A nanobody against a DUF3024 domain-containing protein

The surface that this nanobody covers, on a DUF3024 domain-containing protein from Intrasporangiaceae, comprises a β-strand near the N-terminus, part of a helix and a loop bearing a tryptophan. All structures here are computed, and each outcome reflects a predicted rating of the interface rather than a measured affinity.

Target sequence: MGGRSVTVCETRAPWNGEGSWTHQPIAQLRYQPDEGRWTLHWADRNSRWHEYHEGGIFTGSAAELLAELEEDPTSIFWG

Starting nanobody: QVQLQESGGGLVQAGGSLRLSCAASGSTSHIIAMGWYRQAPGKLRELVAAIYSDGRIRYADSVKGRFTISRDNAKNTVYLQMNSLKAEDTAVYYCNARDLDDNTLYIYWGQGTQVTVSS

Residues are numbered sequentially along each chain, not by an antibody scheme. The binder's third complementarity-determining loop, CDR3, pairs its backbone with target T7, C9 and T11. CDR2 meets the target helix around E70, and framework W109 rests on target E10 and W78. Each mutant is made from the parent, the best design so far, and compared with it. Edits are always in the binder.

1. R98Y and L105I change two CDR3 residues. R98 forms a salt bridge with target E70, while L105 lies against target V8 and pairs its backbone with T7 and C9. Relative to the starting design, the pair is predicted to benefit binding, and this mutant becomes the parent. Y98 packs against target L66 and E70, I105 adds target V6, and binder R45 gains a salt bridge with target E10. Broader nonpolar contact may outweigh the lost ion pair, though neither edit can be credited alone.

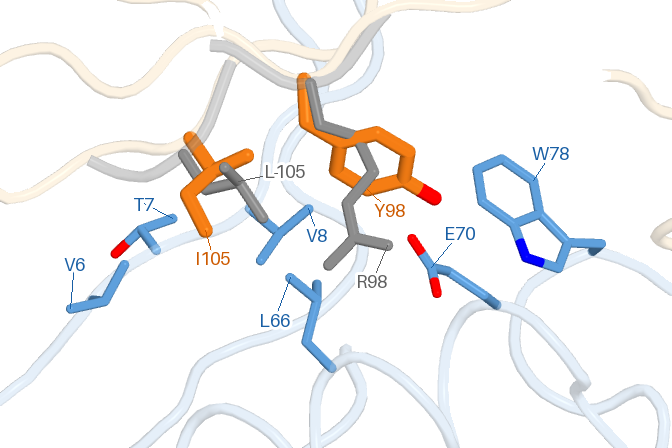
L105I and R98Y near target V6, V8, L66 and E70, with old side chains gray, new ones orange and target residues blue. Here and below, any dashes link polar atoms that lie close in one sampled model; the discussion ignores those that don't recur across predictions.

2. I105F puts an aromatic ring in place of the isoleucine that touches target V6 and V8. With this edit, the nanobody ends up binding far worse in the prediction, and the parent stays. No reliable pose emerges, so the new contacts are unknown. The ring may be too bulky to fit while the backbones remain paired.

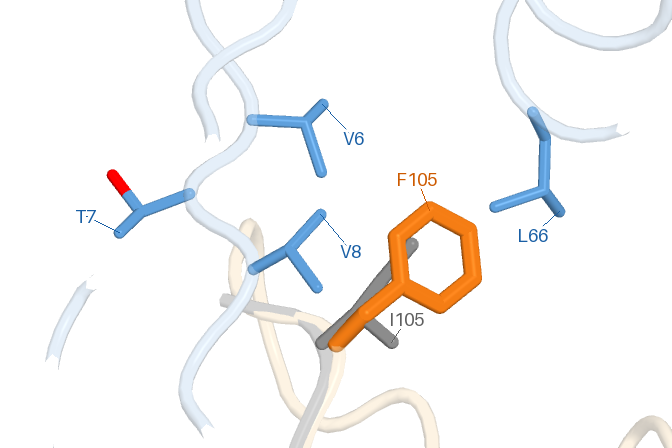
I105F beside target V6, T7, V8 and L66.

3. A50N, I105V and Y106Q come together. A50 in CDR2 grazes target E70, I105 touches target V6 and V8, and Y106 in CDR3 covers target C9 and H23. The computed interface rates below that of the parent, which is retained. N50 hydrogen-bonds to target E70 and Q106 to target T11 and H23, but V105 no longer reaches target V6. The new polar bonds may not repay the lost packing.

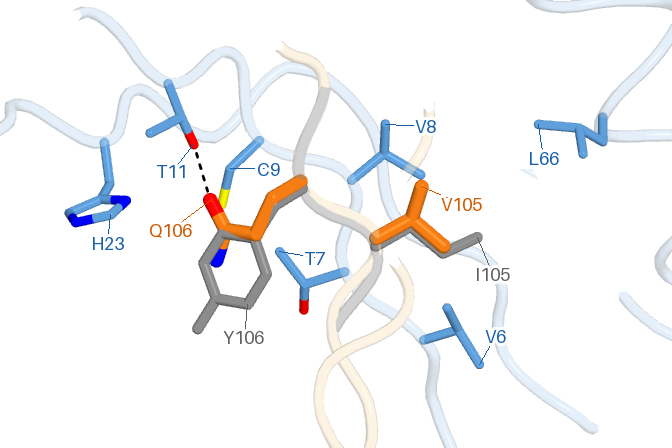
I105V and Y106Q with target V6, V8, C9, T11 and H23.

4. I105P places proline where the binder's backbone hydrogen-bonds to target T7 and C9. Evaluated computationally, the edit hurts binding severely and is dropped. The mutant cannot be placed on the target with confidence. Proline lacks an amide hydrogen and restricts the backbone, so it probably interrupts the strand pairing.

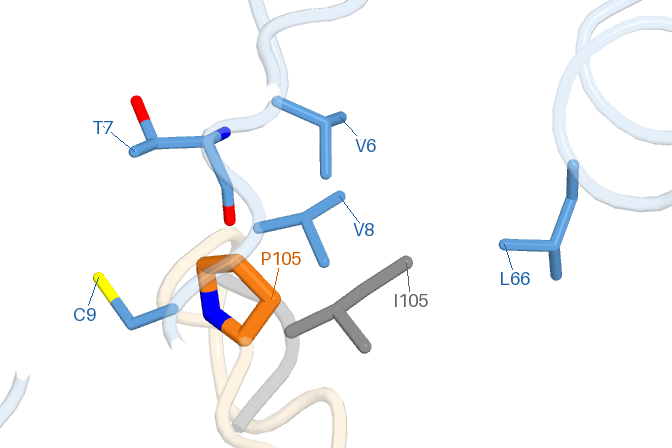
I105P laid onto the parent's pose, near target V6, T7, V8 and C9.

5. Y52E replaces a CDR2 tyrosine that both leans on and hydrogen-bonds to target E70. The edit strengthens predicted binding, and the mutant becomes the parent. E52 sits near the like charge of target E70, so its own contacts do not explain the gain. Elsewhere, binder Y37, Y98 and Y106 gain packing on target W78, L69 and T11, respectively, which suggests that the binder settles differently without the ring.

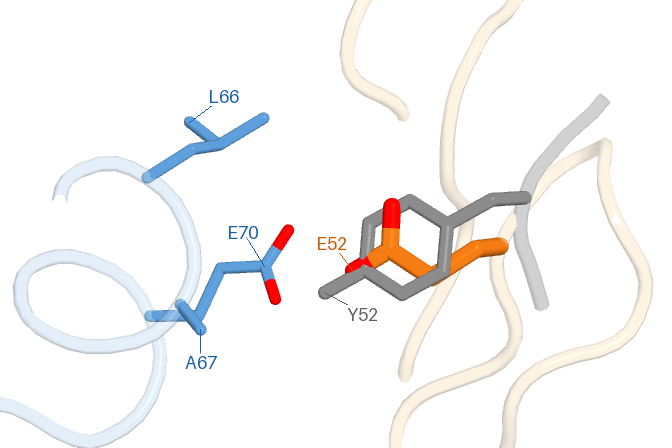
Y52E beside target L66, A67 and E70.

6. E52D shortens the acid near target E70, and T104I replaces a CDR3 threonine resting on target C9. With both present, the binder's grip is expected to stay about the same, so the parent is kept. D52 has no persistent contact, I104 still touches target C9, and binder Y106 loses its packing there. The changes may be individually minor or may cancel.

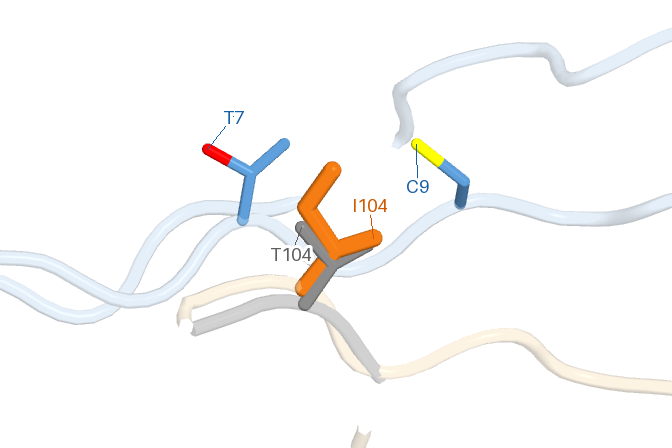
T104I with target T7 and C9.

7. I107V removes one carbon from a CDR3 residue that touches target V8 and W78 and pairs its backbone with C9 and T11. Relative to the parent, it is predicted to be beneficial for binding, and it is carried forward. V107 keeps the pairing and the W78 contact, although packing along the target strand thins. Binder Y98 now packs against and hydrogen-bonds to target W78, and binder L44 meets target S75. The smaller side chain plausibly lets the binder close around the tryptophan.

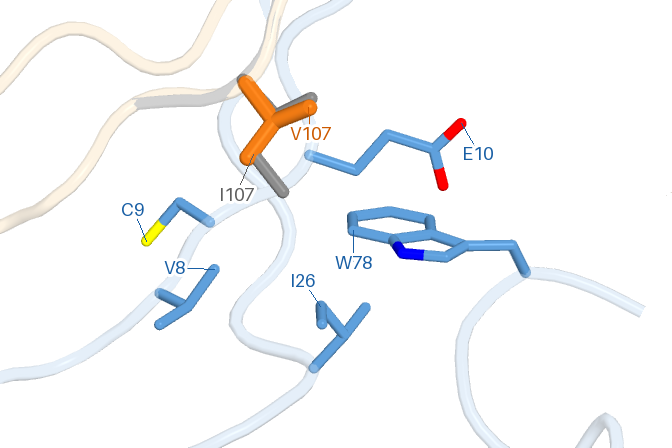
I107V among target V8, C9, E10, I26 and W78.

8. L100F and D101E alter two CDR3 residues that have no lasting contact with the target. As for this pair, the modelled nanobody binds about as well as before, and the parent stands. F100 reaches target V6, while E101 remains free. The added contact apparently contributes little.

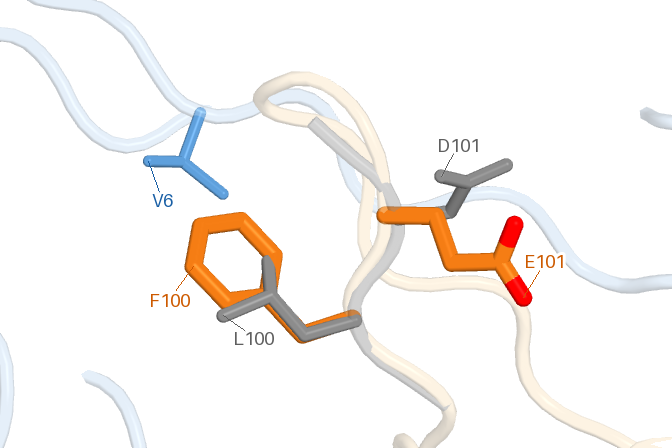
L100F and D101E with target V6.

9. R58S, T104I and Y106V span two loops. R58 in CDR2 packs against target A67, bonds to its backbone and forms a salt bridge with target E70. T104 brushes target T7 and C9, and Y106 rests on target H23. The predicted interface is poorer than the parent's, and the edits are discarded. S58 loses hold of the helix, I104 only skims the strand, and V106 keeps the H23 contact. Loss of the arginine's contacts is a plausible cause, though it is not isolated.

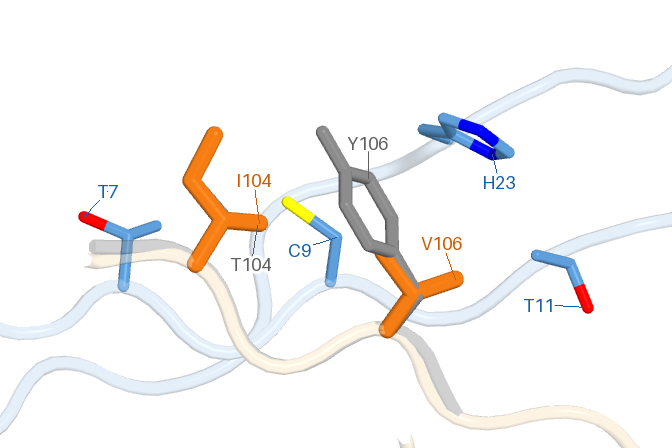
Y106V and T104I beside target T7, C9, T11 and H23.

10. E52P, Y98H and V107A are combined. E52 lies near target E70, Y98 touches target L66, L69, E70 and W78, and V107 also touches W78. In the computed evaluation, the set hurts binding greatly, leaving the parent in place. P52 makes no stable contact and H98 only grazes the target, while A107 retains its pairing and its W78 contact. Binder Y37 also leaves target W78. Thinner packing around the helix and tryptophan may be responsible, as may proline's effect on CDR2.

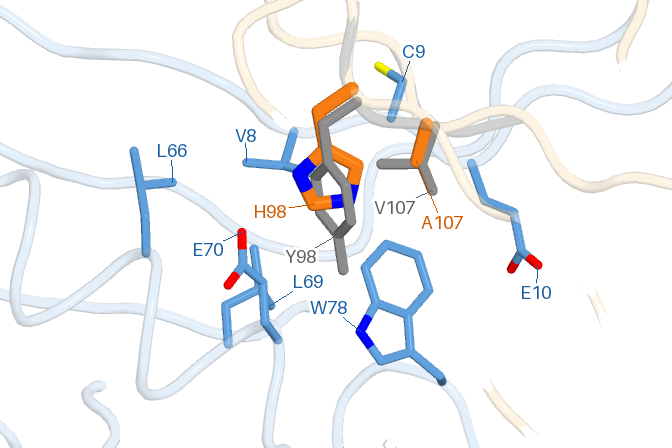
V107A and Y98H with target V8, L66, L69, E70 and W78.

11. A50S is joined by L100F and D101E. A50 only skims target E70, and the other two residues have no regular partner. The combination strengthens modelled binding and becomes the parent. S50 hydrogen-bonds to target E70, F100 touches target V6, and E101 stays free. Because the CDR3 pair is neutral on the same parent in mutant 8, the gain points to A50S. Asparagine also bonds to E70 in the poorer mutant 3, so either serine's small size matters or the accompanying edits mask a benefit there.

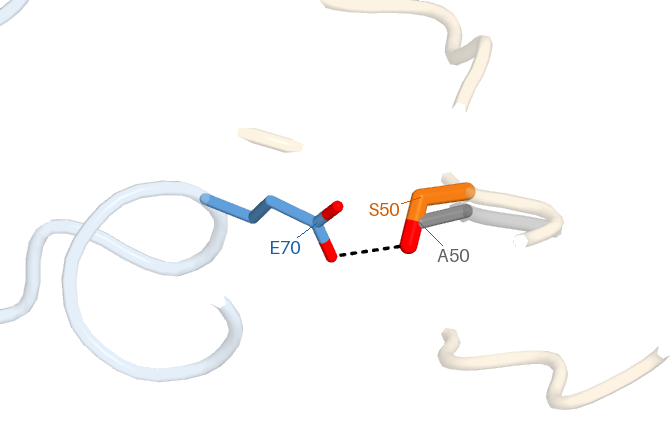
A50S beside target E70.

12. E52S, Y98R and I105L replace the acid near target E70, the tyrosine on target L66, E70 and W78, and the isoleucine on target V6 and V8. With all three present, the binder's hold is expected to loosen, and the parent remains. S52 has no lasting contact, R98 packs only against target E70, and L105 misses target V6. This reverses the edits of mutant 1 and supports the value of their packing, although E52S may contribute.

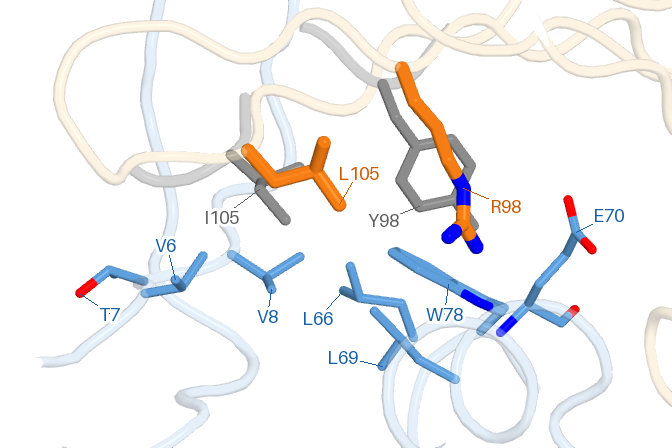
I105L and Y98R near target V6, V8, L66, E70 and W78.

13. V107E introduces an acid where valine rests on target W78. Relative to the parent, it is predicted to be highly detrimental to binding and is not kept. E107 preserves the backbone pairing and touches target E10, I26 and W78, but lies near the like charge of target E70. Binder Y37 loses its bond to the E70 backbone and its packing on W78. Partly burying a carboxylate among acidic and nonpolar groups is probably costly.

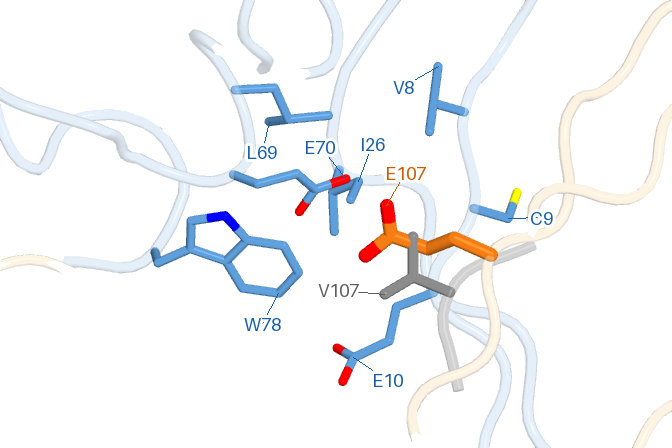
V107E among target E10, I26, E70 and W78.

14. V107I enlarges the residue on target W78, and Y108F removes the hydroxyl from a CDR3 ring lying on target T11 and W21. With these edits, the nanobody ends up binding worse in the model, so the parent is unchanged. F108 keeps the same partners. I107 regains target V8, but binder Y98 loses both its packing and its hydrogen bond with target W78. This mirrors mutant 7 and suggests crowding by isoleucine, without excluding a role for the hydroxyl.

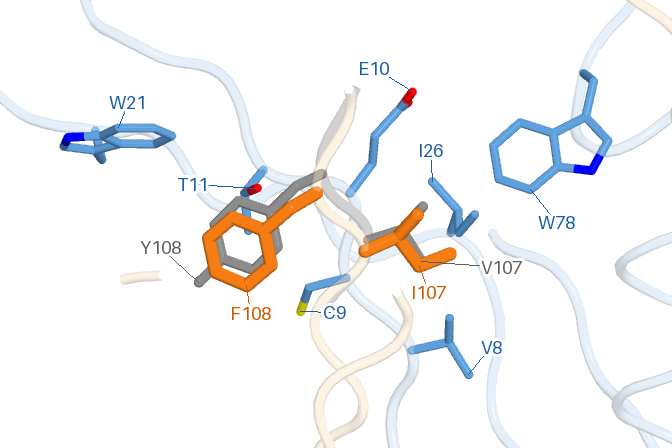
V107I and Y108F with target V8, T11, W21 and W78.

15. V107R substitutes a long, positively charged side chain for the valine against target W78. The computed interface rates far below the parent's, and the edit is set aside. R107 forms a salt bridge with target E10 and bonds to the backbone of target F77, yet binder Y98 loses its hold on target W78. Since both charges fare badly here, bulk and the cost of removing water from a charged group probably outweigh the new bonds.

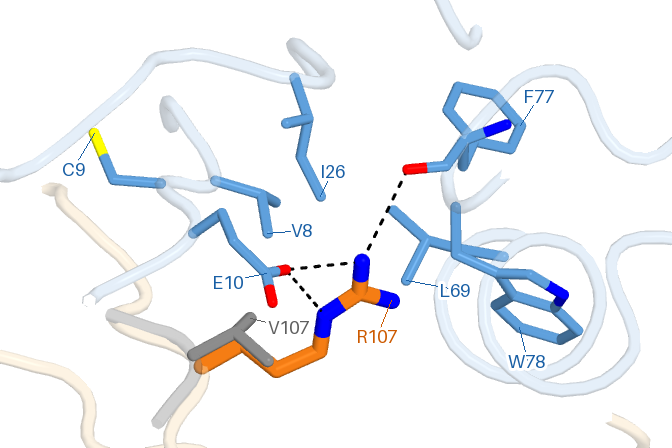
V107R among target E10, I26, F77 and W78.

16. I105E puts a carboxylate in place of the hydrocarbon that covers target V6 and V8. On evaluation, the edit sharply hurts predicted binding, and the parent is retained. The model finds no dependable arrangement of the complex. Two valines would offer a charged group little compensation for lost water, which may explain the result.

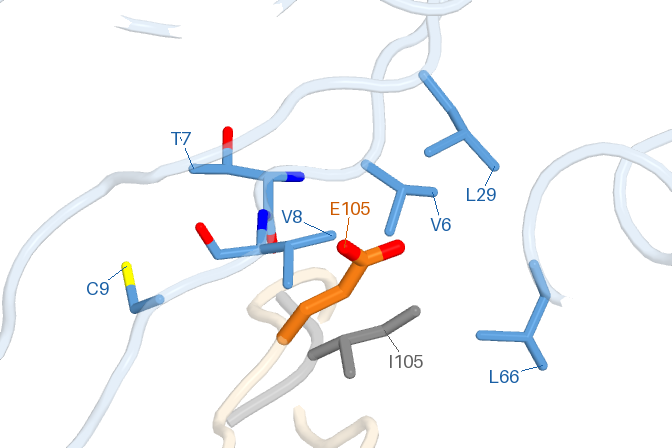
I105E laid onto the parent's pose, near target V6, V8, L29 and L66.

17. N103L replaces a CDR3 asparagine that hydrogen-bonds to target R4 and pairs its backbone with target T7. The edit leaves predicted binding essentially unchanged and is not adopted. L103 keeps the backbone bond and trades the R4 contact for packing on target G2. The backbone seems to matter more than the side chain at this end of the pairing.

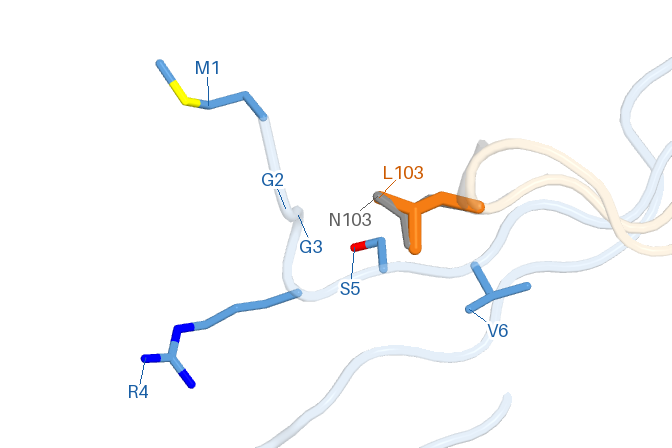
N103L beside target G2, G3, R4 and S5.

18. I105Q sets a neutral amide where isoleucine touches target V6 and V8. With glutamine present, the binder's hold is expected to loosen greatly, and the parent stays. No trustworthy pose is available to inspect. Taken with I105E, the result suggests that this site disfavors polar side chains even when they are uncharged.

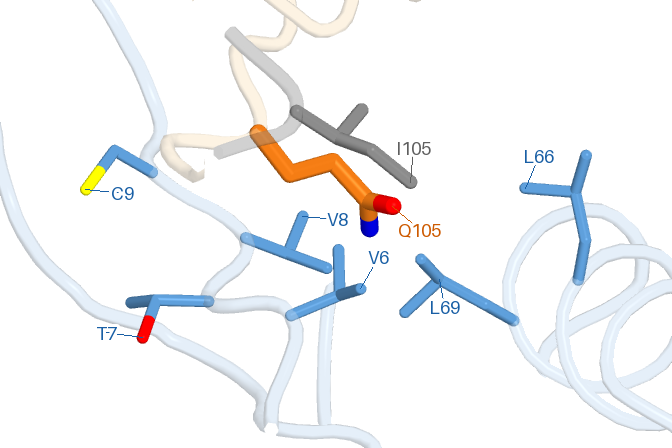
I105Q laid onto the parent's pose, near target V6, V8, L66 and L69.

19. S50K, R56Y and F100R are made together. S50 hydrogen-bonds to target E70, R56 in CDR2 has no consistent partner, and F100 rests on target V6. Relative to the parent, the set is predicted to be strongly detrimental to binding and is discarded. K50 presses against target E70 without a salt bridge, Y56 stays free, and R100 only brushes target V6. Binder R45 and Y98 lose their hydrogen bonds to target W78. Lysine may be too long for its site, but the three effects are not separated.

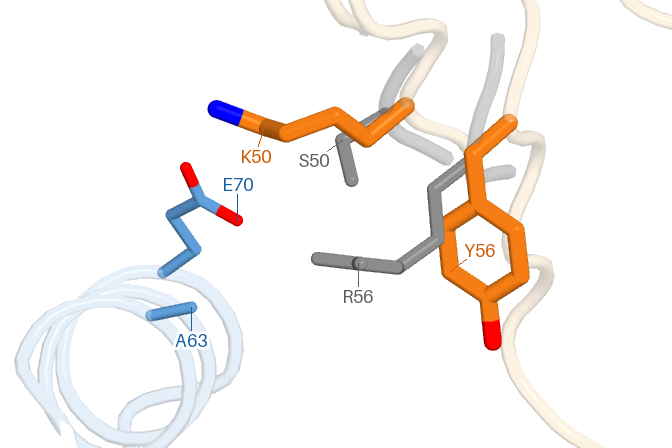
S50K and R56Y with target A63 and E70.

The best design overall is mutant 11, which carries A50S, Y52E, R98Y, L100F, D101E, L105I and I107V. Its interface is modelled with confidence, and its predicted binding is far better than that of the starting nanobody.

Final sequence: QVQLQESGGGLVQAGGSLRLSCAASGSTSHIIAMGWYRQAPGKLRELVASIESDGRIRYADSVKGRFTISRDNAKNTVYLQMNSLKAEDTAVYYCNAYDFEDNTIYVYWGQGTQVTVSS

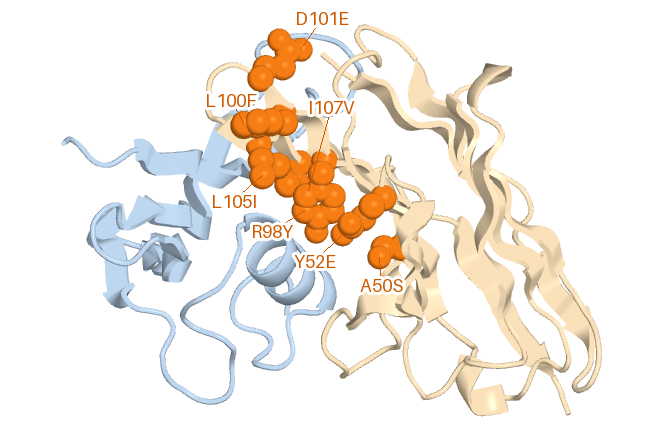
The whole final complex, with the target pale blue, the binder pale orange and side chains that differ from the start as orange spheres.

Against this target, the predictions favor a CDR3 whose backbone at positions 103, 105 and 107 pairs with target T7, C9 and T11. Binder position 105 suits a medium aliphatic side chain, with isoleucine covering target V6 and V8. Position 107 suits valine, which appears to leave room for binder Y98 to span the target helix and W78. Framework Y37, R45 and W109 also engage that tryptophan, while binder Y106 and Y108 cover target H23, T11 and W21.

At the helix, the predictions favor a small hydrogen-bond donor at binder position 50, facing target E70, and tentatively the retention of binder R58. They prefer glutamate to tyrosine at position 52, for reasons the contacts leave open. Binder positions 100, 101, 103 and 104 appear more tolerant. The changes to avoid are proline, an aromatic ring or a polar side chain at 105, and a longer or charged one at 107. On the weaker evidence of combined edits, the predictions also disfavor a long side chain at 50 and the loss of tyrosine at 98.